Engineer: The target is a PadR family transcriptional regulator from Nitrospirillum amazonense, possibly one domain of it: MVRDTIGSFEKLVLSAVHRLAGQGYAVSIVDEIEKRTAQAPNPGAVYATLDRLQKKGFISSRLGEPTAERGGRRKRFYAIEAPGIRAMAAAQEIDRKLWDLAEVTI

The starting binder is an antibody Fv: VH: QVQLQESGPGLVEPSGTLSLTCAVSGGSIEFGAYWTWVRQTPGTGLEWIGEIDYDGDTDYNPSLKSRVTISVDKSKNQFSLKLSSVIAADTAAYYCARKDPDTRSFDYWGQGTLVTVSS VL: DIQMTQSPSSLSASVGDRVSITCRASQNIWNDLNWYQQKPGKAPKLLINAASSLQSGVPSRVSGSGSGTDFTLTISSLQSEDFATYYCQQGGKSPWTFGQGTKVEIK

The predicted pose of the binder on its target:
Amino acid sequence: MVRDTIGSFEKLVLSAVHRLAGQGYAVSIVDEIEKRTAQAPNPGAVYATLDRLQKKGFISSRLGEPTAERGGRRKRFYAIEAPGIRAMAAAQEIDRKLWDLAEVTI
Amino acid sequence: QVQLQESGPGLVEPSGTLSLTCAVSGGSIEFGAYWTWVRQTPGTGLEWIGEIDYDGDTDYNPSLKSRVTISVDKSKNQFSLKLSSVIAADTAAYYCARKDPDTRSFDYWGQGTLVTVSS
Amino acid sequence: DIQMTQSPSSLSASVGDRVSITCRASQNIWNDLNWYQQKPGKAPKLLINAASSLQSGVPSRVSGSGSGTDFTLTISSLQSEDFATYYCQQGGKSPWTFGQGTKVEIK
Repeated sequence: MVRDTIGSFEKLVLSAVHRLAGQGYAVSIVDEIEKRTAQAPNPGAVYATLDRLQKKGFISSRLGEPTAERGGRRKRFYAIEAPGIRAMAAAQEIDRKLWDLAEVTI
Repeated sequence: QVQLQESGPGLVEPSGTLSLTCAVSGGSIEFGAYWTWVRQTPGTGLEWIGEIDYDGDTDYNPSLKSRVTISVDKSKNQFSLKLSSVIAADTAAYYCARKDPDTRSFDYWGQGTLVTVSS
Repeated sequence: DIQMTQSPSSLSASVGDRVSITCRASQNIWNDLNWYQQKPGKAPKLLINAASSLQSGVPSRVSGSGSGTDFTLTISSLQSEDFATYYCQQGGKSPWTFGQGTKVEIK
């Protein structure tokens, strides 16, 4: 099993995609990150990160149906894939090990 | 609404660098799209060269990526293409275009500019 | 890379004819298929996104269908302004690739 590292912003985006359970699109992913972190990420940075995660095979995407209430534009919905779940689990394990070691004297 | 216009030299010497700029008007580079270069020859048809987002993240066609640099200048609302070490096969019409990140379609195009690599 | 193959390479037709152009992707691209029209000396113009969604201002005689690997552009009653070259383009996976084009000529 080959472990692939993900950056901190990739972790935010990937976890938001996972939490939205296949119904995440760029705006809702931005909103989910903001709700969880109190930081409103740049939508363009979210799109770039989604593209990188998809290239790595960590997420997949497909176009949804157009809606009149959103000006008839289609949204691209993202879903986490098994490699993405493994990458998140690996990142969580690294973080857990770091916290176990970080505070020994306070 | 969004308008794109290519500019740059129409003639480049072999082994030189092709350099083009795309001016964007009626919209801002700072939002919601990928800024793209596509070229066209009668022999190879339409070929995607690469794209850049407003943060400077690029994606290049693997066939060209060793010679291609795309950059963005937000203050001028422009993005640019450099293709190094040009050969006769790089003679083409060069277009700038906007890519919608959801449909991944090129919804706005510049008029195109012919660049000739002459010996 | 996803290869896009159009058929036919060219066709001759008269005003009023129904014409169809096919596009095949080398792998599944779901509905991530776009169609363009290009007239001589002009940039390509986006007609259809997502296999079947018409762009604003595109006449209803133009339609797109298909999913997966096989896609069709249809012009139900050809008009004089429809003589052009048509391209399909996939949005499934970078690098974004185009079909080789179909030239629609007046008979």

How does it sit?

Analyst: Structures and binding outcomes here are computed predictions, not measurements. Numbering is sequential along each chain, and binder residues are marked heavy or light. Heavy Y34, D57 and D59 meet the target's helical residues D51, R52 and K55. CDR-H3 lies against target Y47 and R76, while the light chain reaches target R74 and R76.

Engineer: Take D to E at heavy position 107, a CDR-H3 residue without steady target contact. Keep it or drop it?

Analyst: Keep it; predicted binding improves, making this the incumbent, our best design so far. The glutamate has no steady contact either, so the gain is unexplained.

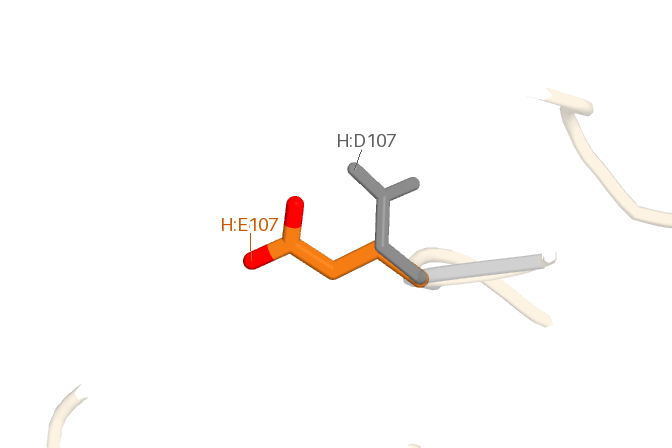
D to E at heavy 107, old side chain gray and new orange, with no target residue (blue in other close-ups) near enough to draw. Throughout, dashed lines are the polar contacts of just the one model drawn; the text goes by what most predictions agree on, which may be fewer bonds.

Engineer: Heavy Y54 in CDR-H2 hydrogen-bonds to target N42 and rests against G44. How does Y to D compare?

Analyst: It probably underperforms the incumbent. Aspartate only grazes G44, and CDR-H3 loses packing against target Y47 and a salt bridge to R73. The added charge may be unwelcome here.

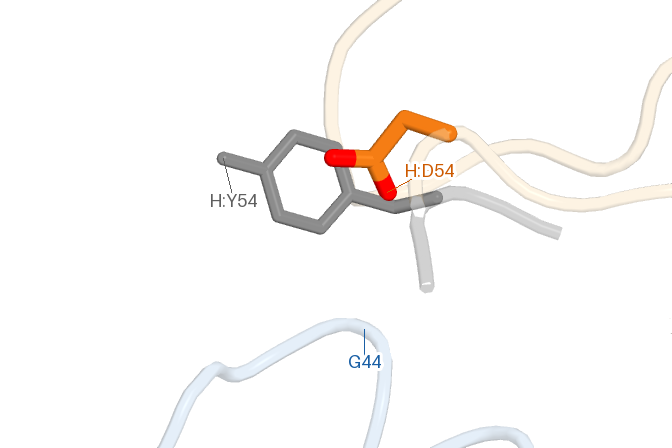
Y to D at heavy 54 near target G44, with the old binder laid onto the new pose.

Engineer: Heavy D102 in CDR-H3 packs against and hydrogen-bonds to target Y47 and R76. After D to G, is binding tighter or weaker?

Analyst: Far weaker, by prediction. No reliable pose emerges, possibly because glycine removes an anchoring side chain and loosens the loop.

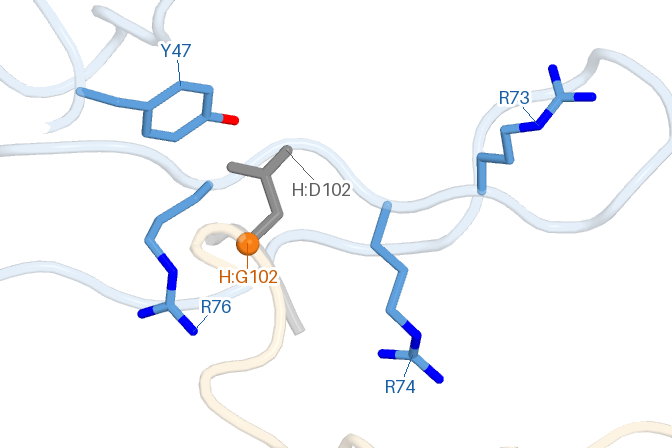
D to G at heavy 102, with target Y47, R73, R74 and R76.

Engineer: Is Y to L at heavy position 54 good or bad news, given tyrosine's contacts with target N42 and G44?

Analyst: Neutral news; predicted binding holds, and the incumbent stays. Leucine makes no lasting contact, suggesting that tyrosine's contacts are dispensable and aspartate's problem is its own chemistry.

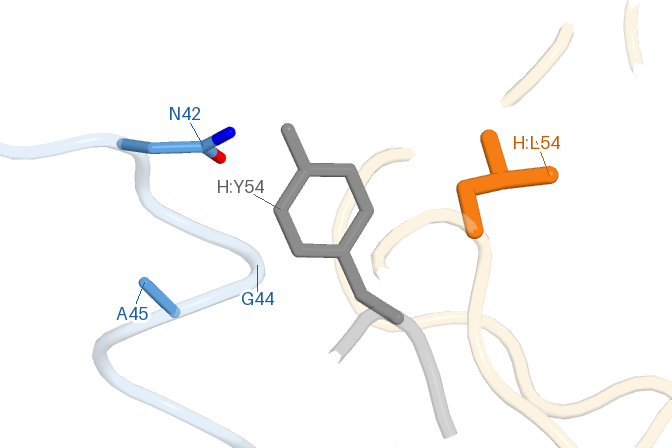
Y to L at heavy 54, with target N42, G44 and A45.

Engineer: Light W30 in CDR-L1 lies against target R62. How does W to Y affect binding?

Analyst: It doesn't, really, in the predictions, so tryptophan stays. Tyrosine also covers R62, so either ring seems adequate, although heavy D100 loses its salt bridge to target R73.

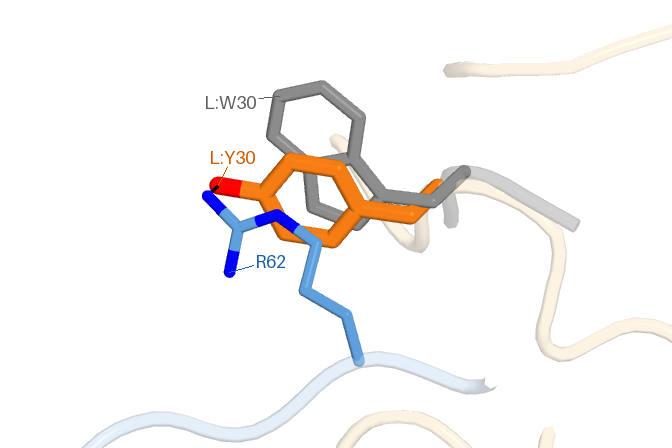
W to Y at light 30, beside target R62.

Engineer: Heavy D53 in CDR-H2 just brushes target A48. Would you keep D to L?

Analyst: Drop it; predicted binding suffers. Leucine does pack against A48, so the contacts don't explain the loss.

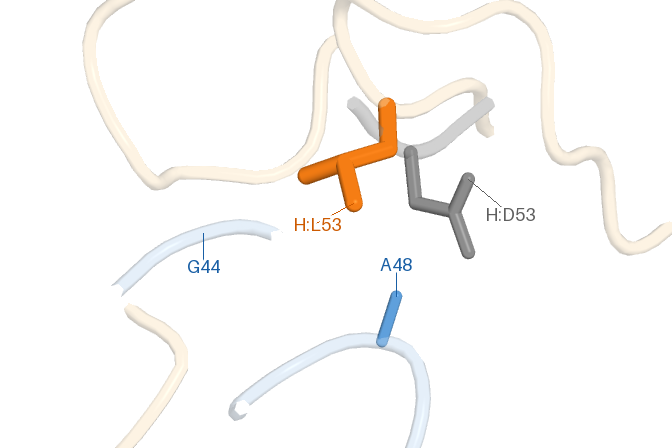
D to L at heavy 53, with target G44 and A48.

Engineer: Light D32 in CDR-L1 forms a salt bridge with target R76. Evaluate D to I.

Analyst: It is expected to fall far below the incumbent. The pose becomes uncertain, plausibly because a hydrophobic side chain cannot balance the arginine's charge.

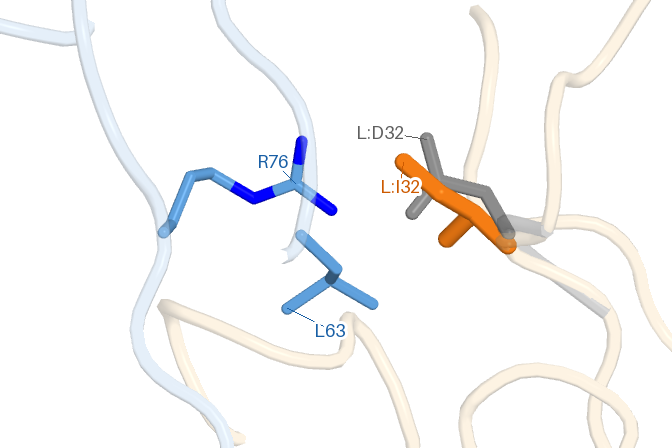
D to I at light 32, laid onto the earlier pose, with target L63 and R76.

Engineer: Heavy G32 in CDR-H1 hardly reaches target G44 and Y47. After G to V, does the variant bind more or less avidly?

Analyst: More avidly, the models suggest, and it becomes the incumbent. Valine settles against Y47, probably supplying nonpolar surface that glycine lacks. Heavy D57 also gains packing against target A48, and light G92 a backbone hydrogen bond to target Q54.

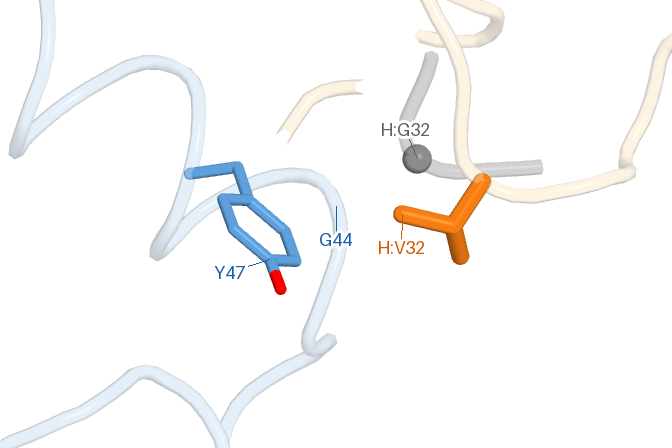
G to V at heavy 32, with target G44 and Y47.

Engineer: Heavy D102 now pairs with target R70 besides holding Y47 and R76. Is D to E good or bad news?

Analyst: Bad news; modelled binding suffers. Glutamate hydrogen-bonds to Y47 and R76 but loses the R70 salt bridge and R76 packing. Its extra methylene apparently spoils the fit despite the conserved charge.

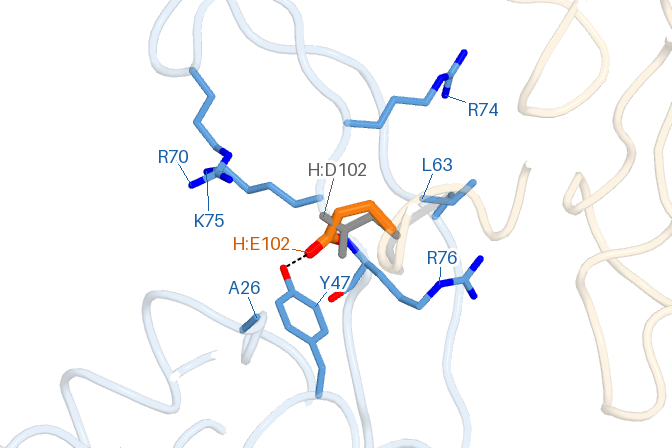
D to E at heavy 102, with target residues including Y47, R70 and R76.

Engineer: Heavy Y34 in CDR-H1 hydrogen-bonds to target D51 and the backbone of Y47 and A48. How does Y to H affect binding?

Analyst: Negatively, by prediction. Histidine retains only the D51 bond, probably being too short to reach that backbone. Other contacts shift too, with heavy D102 losing target R70.

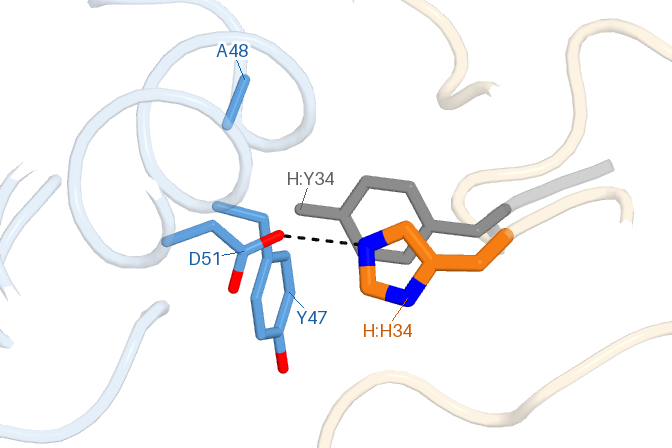
Y to H at heavy 34, with target Y47, A48 and D51.

Engineer: Heavy D57 in CDR-H2 touches target A48 and forms a salt bridge with R52. Keep or drop D to Y?

Analyst: Either way; computed binding is about the same, so aspartate stays. Tyrosine lies against both residues, and that packing may offset the lost charge pair.

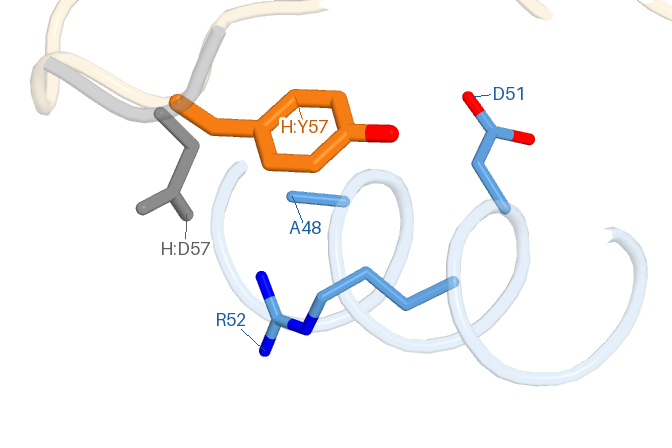
D to Y at heavy 57, with target A48, D51 and R52.

Engineer: Light S94 in CDR-L3 only skims target K55. How does S to F compare with the incumbent?

Analyst: It is predicted to outperform it, and is carried forward. The ring rests against K55, probably along the lysine's hydrocarbon stem, which seems to outweigh light G92 losing its bond to target Q54.

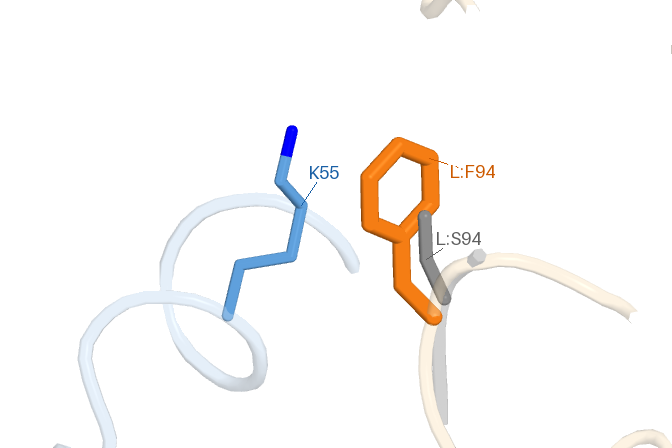
S to F at light 94, beside target K55.

Engineer: Back to heavy D57, against target A48 and R52. Does D to E strengthen or weaken binding?

Analyst: Apparently neither; predicted binding looks unchanged, and the incumbent stands. Glutamate keeps the R52 salt bridge without the A48 packing, suggesting a tolerant position.

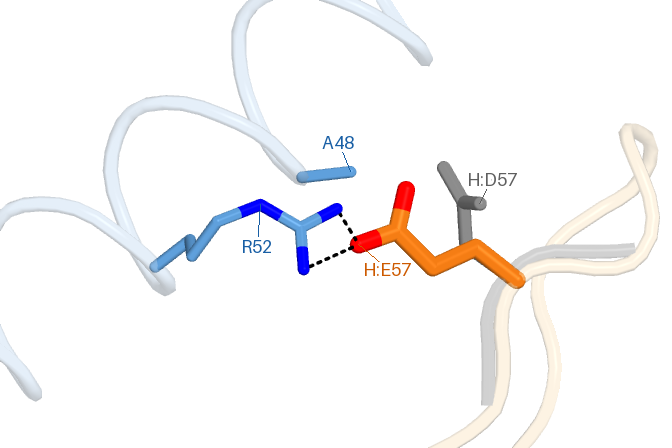
D to E at heavy 57, with target A48 and R52.

Engineer: Light N31 in CDR-L1 makes glancing contact with target L63 and R74. Is N to Y good or bad news?

Analyst: Bad news; predicted binding falls sharply. Tyrosine packs against R74, while heavy D102 loses its salt bridge to target R70. The bulky ring may disturb that neighbouring network.

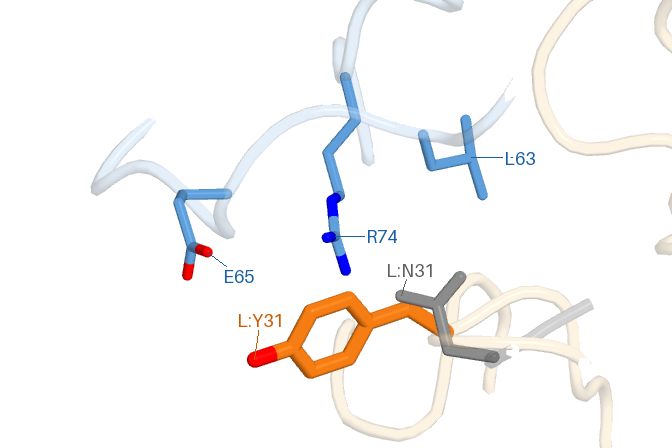
N to Y at light 31, with target L63, E65 and R74.

Engineer: Light F94 rests on target K55. How does the substitution F to R affect binding?

Analyst: Very negatively, in the models. Arginine pairs with target D51, but heavy R104 loses its own bridge there. The new side chain also lies against positive K55, so it likely adds repulsion while merely trading salt bridges.

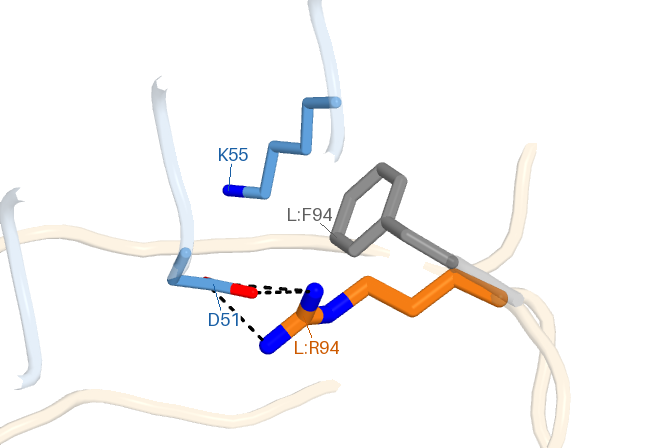
F to R at light 94, with target D51 and K55.

Engineer: Would you keep D to S at heavy position 102, where aspartate holds target Y47, R70 and R76?

Analyst: Drop it; predicted binding suffers badly. Serine makes backbone-mediated bonds with target R74 and R76 but loses Y47 and R70. Taken with glycine and glutamate, this suggests that both charge and length matter.

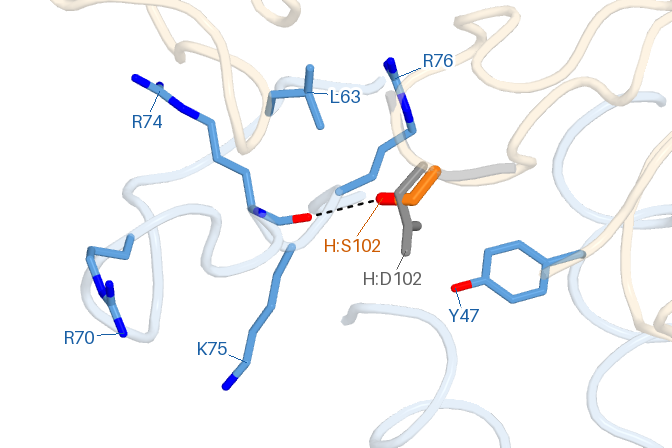
D to S at heavy 102, with target residues including Y47, R70, R74 and R76.

Engineer: Evaluate D to S at light position 32, the salt-bridge partner of target R76.

Analyst: It probably underperforms the incumbent by a wide margin. Serine still hydrogen-bonds to R76, and heavy E107 gains a bridge to target R73, but neither compensates. As with isoleucine, the missing negative charge is the likely cause.

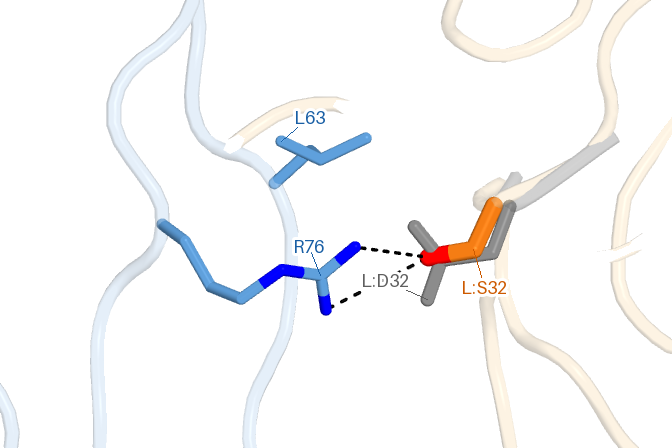
D to S at light 32, with target L63 and R76.

Engineer: Light S52 in CDR-L2 grazes target R74. After S to Q, is binding more or less avid?

Analyst: Neither, by prediction, so serine stays. Glutamine's contact is equally marginal, suggesting a peripheral position.

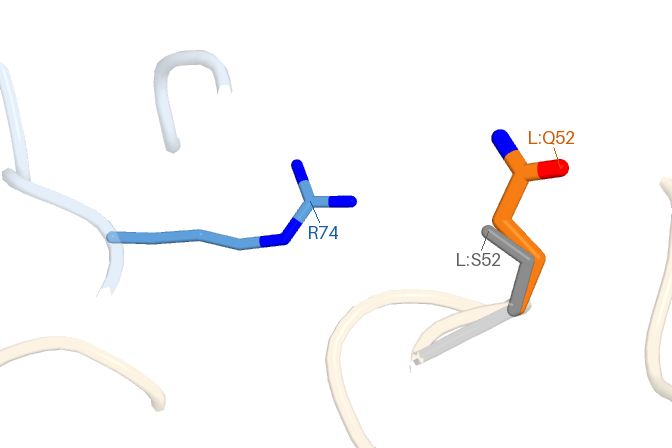
S to Q at light 52, beside target R74.

Engineer: Which design is best overall?

Analyst: The one combining D to E at heavy 107, G to V at heavy 32 and S to F at light 94. It is predicted to bind far better than the start, with a confidently modelled interface: VH: QVQLQESGPGLVEPSGTLSLTCAVSGGSIEFVAYWTWVRQTPGTGLEWIGEIDYDGDTDYNPSLKSRVTISVDKSKNQFSLKLSSVIAADTAAYYCARKDPDTRSFEYWGQGTLVTVSS VL: DIQMTQSPSSLSASVGDRVSITCRASQNIWNDLNWYQQKPGKAPKLLINAASSLQSGVPSRVSGSGSGTDFTLTISSLQSEDFATYYCQQGGKFPWTFGQGTKVEIK

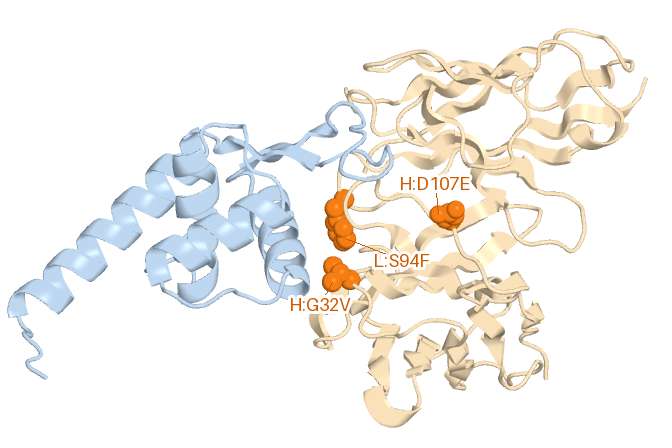
The final complex, target pale blue and binder pale orange, with side chains that differ from the start as orange spheres.

Engineer: What does this target want from a binder?

Analyst: The predictions favor aspartate at heavy 102, fitted among target Y47, R70 and R76, and at light 32, paired with R76. They favor tyrosine at heavy 34, reaching target D51 and the helix backbone, plus hydrophobic packing from heavy V32 on target Y47 and light F94 on target K55. Glutamate at heavy 107 helps for no evident reason.

Heavy 57 and light 30 and 52 tolerate the substitutions tried. The predictions argue against neutralizing either key aspartate, lengthening heavy 102, or placing a positive charge beside target K55. They also disfavor aspartate at heavy 54, leucine at heavy 53 and tyrosine at light 31, even though the latter two add packing.